Target, a LysR family transcriptional regulator from Gammaproteobacteria: MDKLQDMRMFVAIVDNLSLVGAANQLGLSAATVTTRLKAIEQRYGVKLLQRTTRHISLTDSGAEYYRQCQQILEQVAELENVLTHQSDDVRGTIKISAPKDVAKQILLPLLSEFCTLYPNVTPQLNFHDHLFNVTERVWI

Starting binder, a nanobody: QVQLQESGGGLVQAGGSLRLSCAASGSIFGILDMGWYRQAPGKQREFVAISTRKNNVYAGSVKGRFTISRDNAKNTVYLQMNSLEPEDTAVYYCNVGTPYGGYWGQGTQVTVSA

The site is largely helical. The binder's CDR1 and CDR3 face the target stretch from Y66 to E78. CDR2 meets target D15, L17, Y66 and the strand residue L58, while framework F47 rests against target L58, D60 and A63. Numbering is sequential along each chain and follows no antibody scheme. All structures and outcomes here are computed, not measured.

## Round 1: K54R

Is the K54R variant predicted to hold the target as well as before?

Result: Yes, about as well. In CDR2, either side chain lies against target D15, which suggests that one long, positive residue can stand in for the other beside this acid. The starting design remains the running best.

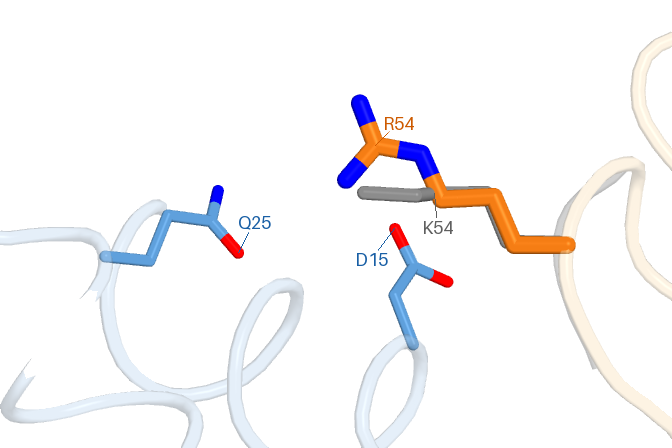
K54R near target D15 and Q25, with the old side chain gray, the new one orange and target residues blue. Throughout, dashed lines are the polar contacts of just the one model drawn; the description keeps to bonds found in a majority of the models.

## Round 2: D33Y, P99S, Y100P

If D33Y, P99S and Y100P are adopted together, are they worth keeping?

Result: Yes, predicted binding improves greatly. In CDR1, D33 only grazes target R67 and Q70, whereas Y33 lies against R67, as binder Y37 now does too. Aromatic rings pair well with arginine's flat, charged end.

In CDR3, S99 adds a hydrogen bond to target E78, while P100 gives one up and touches target K95. No single change can be credited yet, and all three enter the running best.

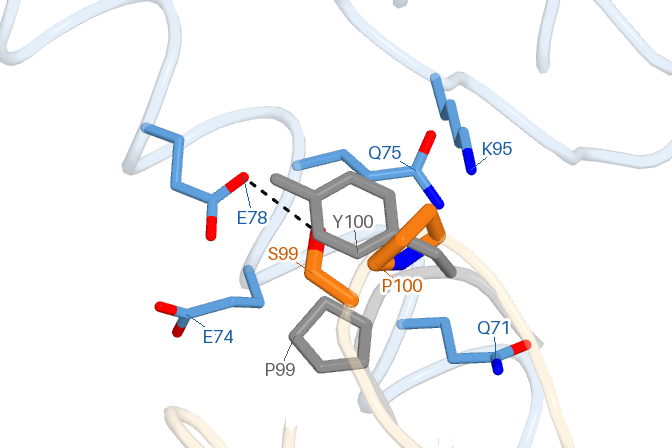
P99S and Y100P, with target E74, Q75, E78 and K95.

## Round 3: Y33D, P100R

Would you keep or drop the variant with Y33D and P100R?

Result: Drop it; modelled binding suffers. Binder positions 33 and 37 both lose their packing against target R67. New salt bridges, from binder R100 to target E78 and binder R53 to target E74, apparently fail to make up for that.

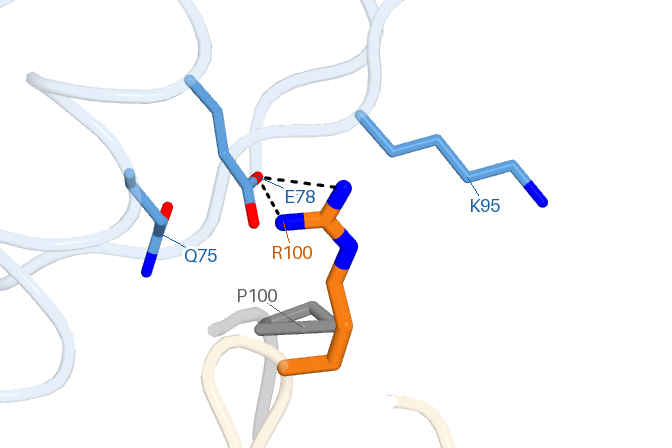
P100R, with target Q75, E78 and K95.

## Round 4: Y33D, T98V, G101S

With Y33D, T98V and G101S, is the binder expected to hold on as well as the running best?

Result: No, far less well, and the prediction finds no reliable placement for it. The changes remove the ring against target R67 and alter two CDR3 residues whose backbones bond to target Q71. Their effects cannot be separated here.

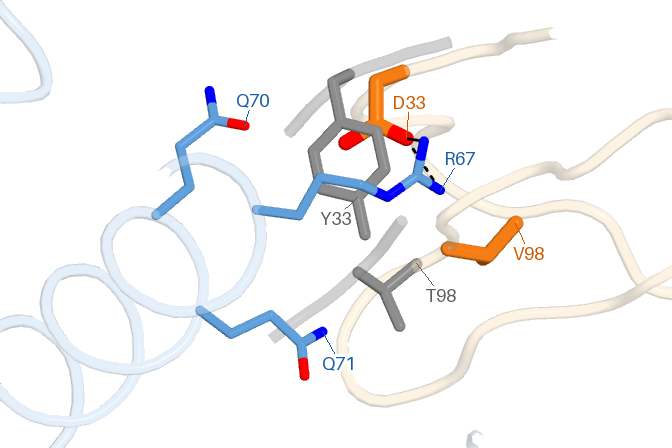
Y33D and T98V, with target R67, Q70 and Q71.

## Round 5: G102D

Is G102D worth adopting for binding?

Result: Yes, computed binding improves. In CDR3, G102 merely brushes target Q71, while D102 packs against it and forms a salt bridge with target R67. Pairing that positive charge is the likely benefit. Binder Y33 also gains contact with target Y66 and a hydrogen bond to Q71, though some contacts elsewhere lapse. D102 joins the running best.

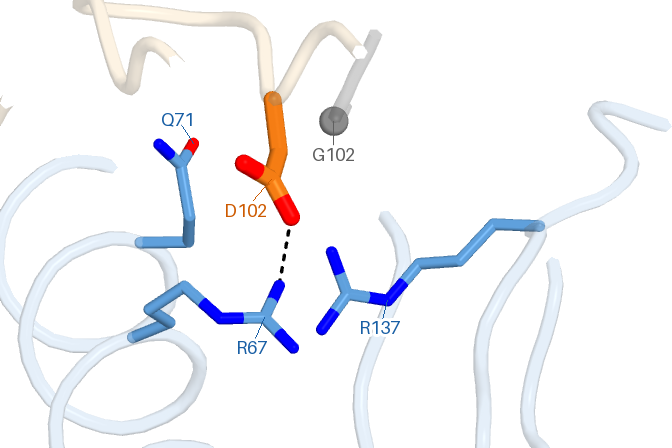
G102D, with target R67, Q71 and R137.

## Round 6: Y33D

Would you keep or drop Y33D on its own?

Result: Drop it; predicted binding suffers badly. Y33 lies across target Y66, R67 and Q70 and hydrogen-bonds to Q71, while the D33 variant has no dependable docked position. This isolates the tyrosine's importance: a short acid presumably cannot cover the same helical surface, even with an arginine nearby.

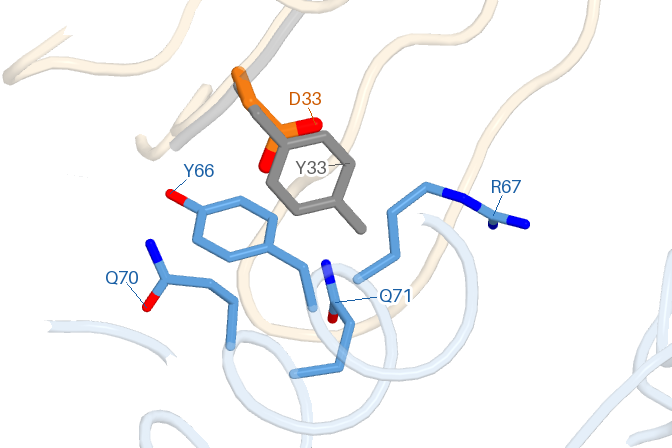
Y33D laid onto the earlier design's pose, with target Y66, R67, Q70 and Q71.

## Round 7: P100Q

Does the P100Q variant hold on as well as before?

Result: Yes, it is predicted to do about as well. P100 scarcely reaches target Q71, and Q100 finds no lasting partner, so this CDR3 side chain seems to contribute little. The running best keeps P100.

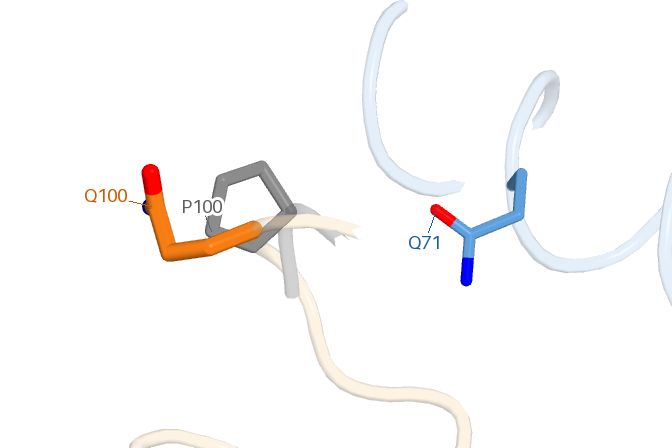
P100Q, with target Q71.

## Round 8: Y58E

If Y58E is adopted, is it worth keeping?

Result: Not especially; modelled binding barely changes. In CDR2, Y58 bonds backbone to backbone with target L58, and E58 uses its backbone to bond with target S57. Main-chain contact plausibly explains why such different side chains both serve. Y58 stays.

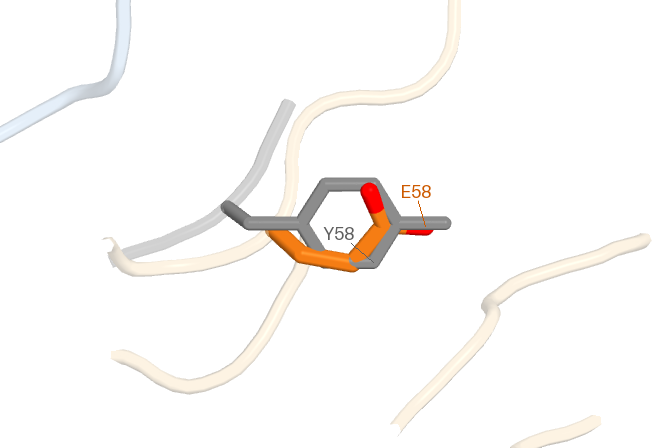
Y58E, with no target residue close enough to be drawn.

## Round 9: L32Y, K54L, G101T

Would you keep or drop the combination of L32Y, K54L and G101T?

Result: Drop it; binding is expected to weaken. Y32 adds a hydrogen bond to target E74, and L54 still touches target D15. However, T101 loses glycine's backbone bond to target Q71. Binder Y33 and T98 lose their bonds to Q71 too, as does binder Y37 to target R67. Threonine may crowd the loop, outweighing new bonds elsewhere, but its effect is not isolated.

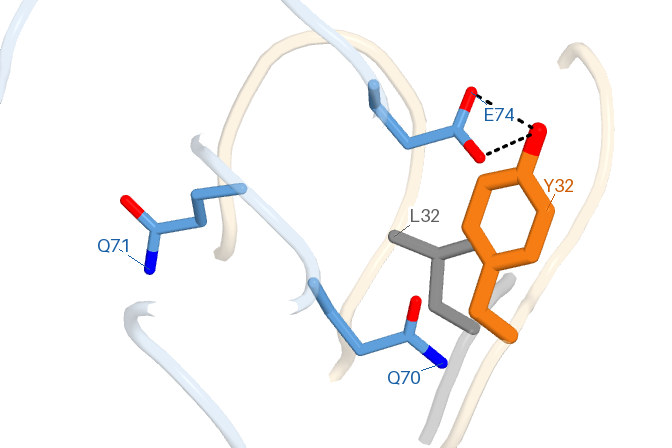
L32Y, with target Q70, Q71 and E74.

## Round 10: K54L, G97P, G101V

Does a binder carrying K54L, G97P and G101V hold on as well as the running best?

Result: No, its predicted hold is far weaker, and no trustworthy arrangement of the complex emerges. Beforehand, K54 touches target D15, G97 skims target Q71 and G101 bonds to it. Replacing flexible glycines with rigid proline and branched valine may distort CDR3, though no new contacts are available to confirm this.

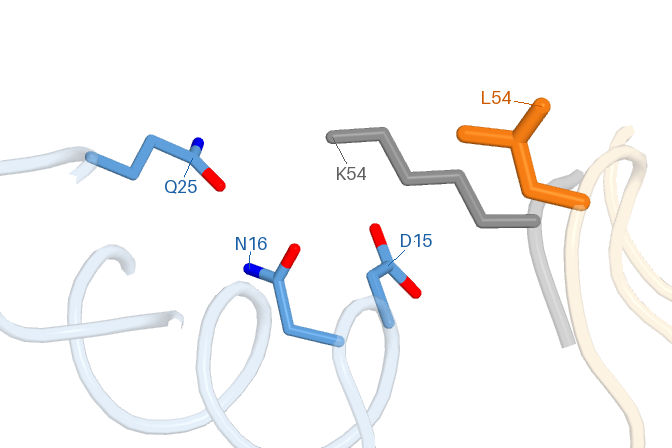
K54L laid onto the earlier design's pose, with target D15, N16 and Q25.

## Round 11: T98S

Is T98S worth taking forward?

Result: Not especially; computed binding hardly moves. Both residues bond to target Q71 through the backbone, so threonine's extra methyl group appears dispensable. The running best retains T98.

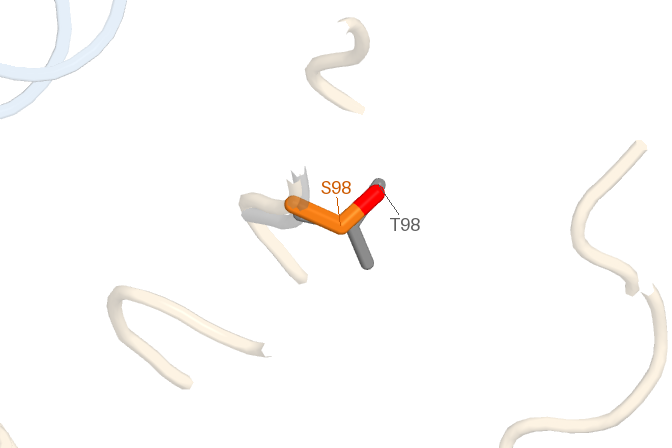
T98S, with no target residue near enough to be drawn.

## Round 12: V57A, P100L

Would you keep or drop V57A together with P100L?

Result: Keep them; predicted binding improves. In CDR2, V57 touches target L17 and L58, while the smaller A57 touches only L58. New hydrogen bonds link binder T52 to target D15 and binder K63 to the backbone of target I56.

L100 makes no persistent contact, where proline only grazed target Q71. Alanine may let CDR2 settle closer, but neither change is tested alone. Both enter the running best.

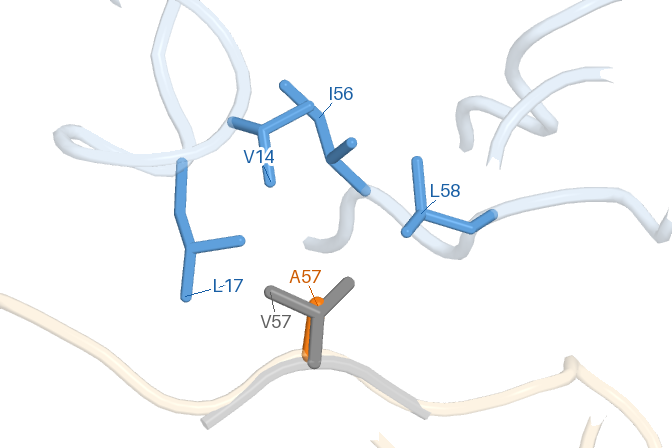
V57A, with target V14, L17, I56 and L58.

## Round 13: D102A

Does the D102A variant hold the target as well as before?

Result: No, it is modelled to hold far less well. Alanine cannot form the salt bridge and hardly reaches target R67. Binder Y33 and N95 pick up hydrogen bonds to that arginine, while Y33 loses its bond to target Q71. Neutral partners seem a poor substitute for the charge, and D102 stays.

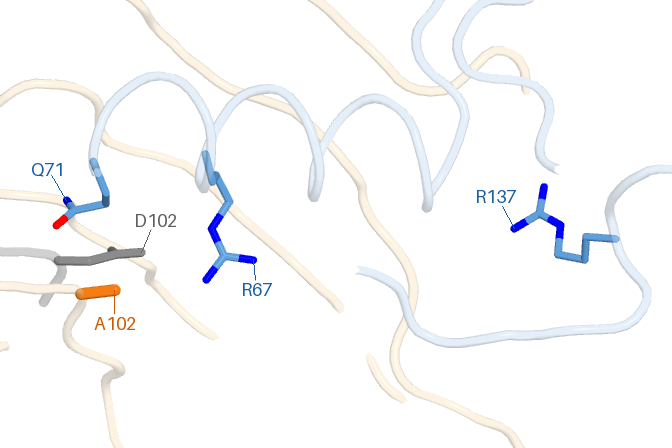
D102A, with target R67, Q71 and R137.

## Round 14: A59H

If A59H is adopted, does it earn its place?

Result: Not especially; expected binding is about the same. In CDR2, A59 lightly touches target S57 and L58, while H59 rests against target T59. Binder E46 also no longer sits close to the like-charged target D60. These contacts look helpful and do not explain the flat result. A59 stays.

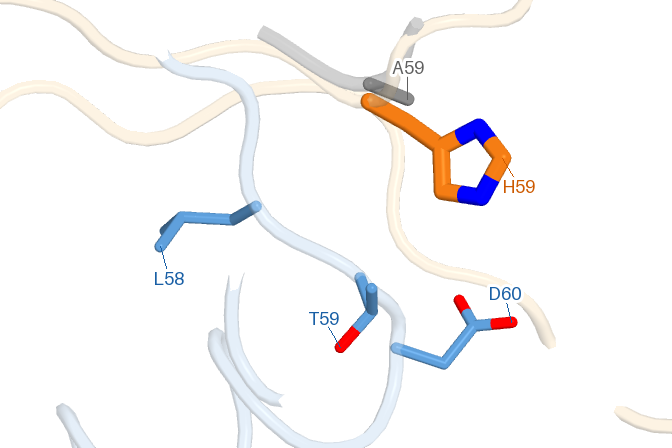
A59H, with target L58, T59 and D60.

## Round 15: Y33D, A57I

Would you keep or drop the variant with Y33D and A57I?

Result: Drop it; predicted binding falls sharply, and the binder cannot be placed with confidence. Losing tyrosine's contacts with target Y66, R67, Q70 and Q71 is probably enough, given round 6. The effect of a bulkier isoleucine beside target L58 remains unknown.

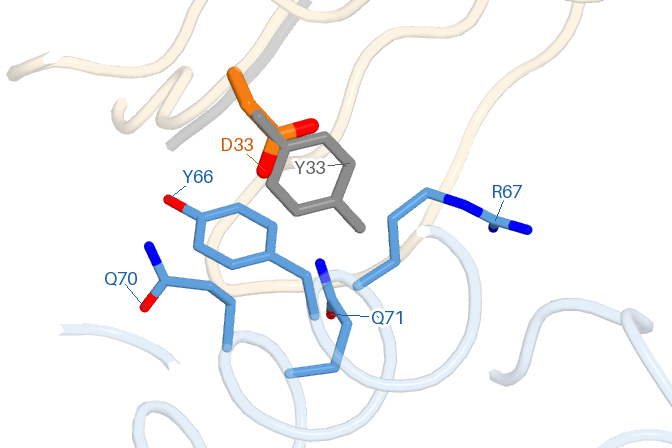
Y33D laid onto the earlier design's pose, with target Y66, R67, Q70 and Q71.

## The overall best

The design from round 12 is the best, with far better predicted binding than the start. It carries D33Y, V57A, P99S, Y100L and G102D.

Its sequence: QVQLQESGGGLVQAGGSLRLSCAASGSIFGILYMGWYRQAPGKQREFVAISTRKNNAYAGSVKGRFTISRDNAKNTVYLQMNSLEPEDTAVYYCNVGTSLGDYWGQGTQVTVSA

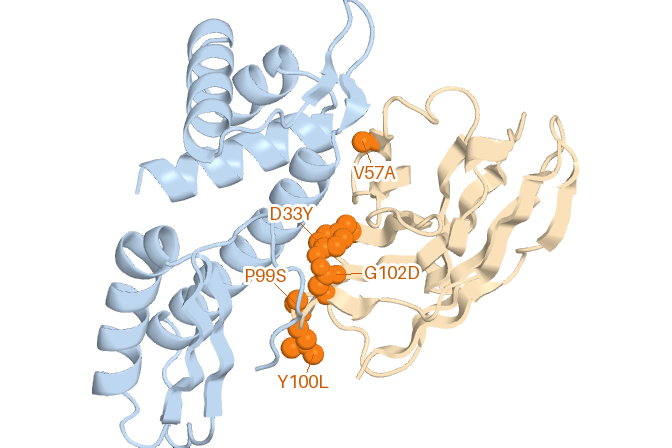
The whole final complex, with the target pale blue, the binder pale orange and side chains that differ from the start as orange spheres.

## What this target wants

Above all, the predictions favor a binder that surrounds target R67 and Q71. They call for tyrosine at binder position 33, covering the helix and bonding to Q71, and aspartate at 102, pairing with R67. Framework Y37 and W104 also lie against that arginine, while the backbones of binder T98 and G101 bond to Q71.

Binder F47 and CDR2 cover a second patch around target D15, L17 and L58. A small residue at binder position 57 is favored, at least alongside L100. The single changes tried at binder positions 54, 58, 59, 98 and 100 make little predicted difference.

The predictions argue against giving up the ring at 33 or the charge at 102. More tentatively, since those changes only come in combinations, they also argue against replacing the CDR3 glycines at 97 and 101.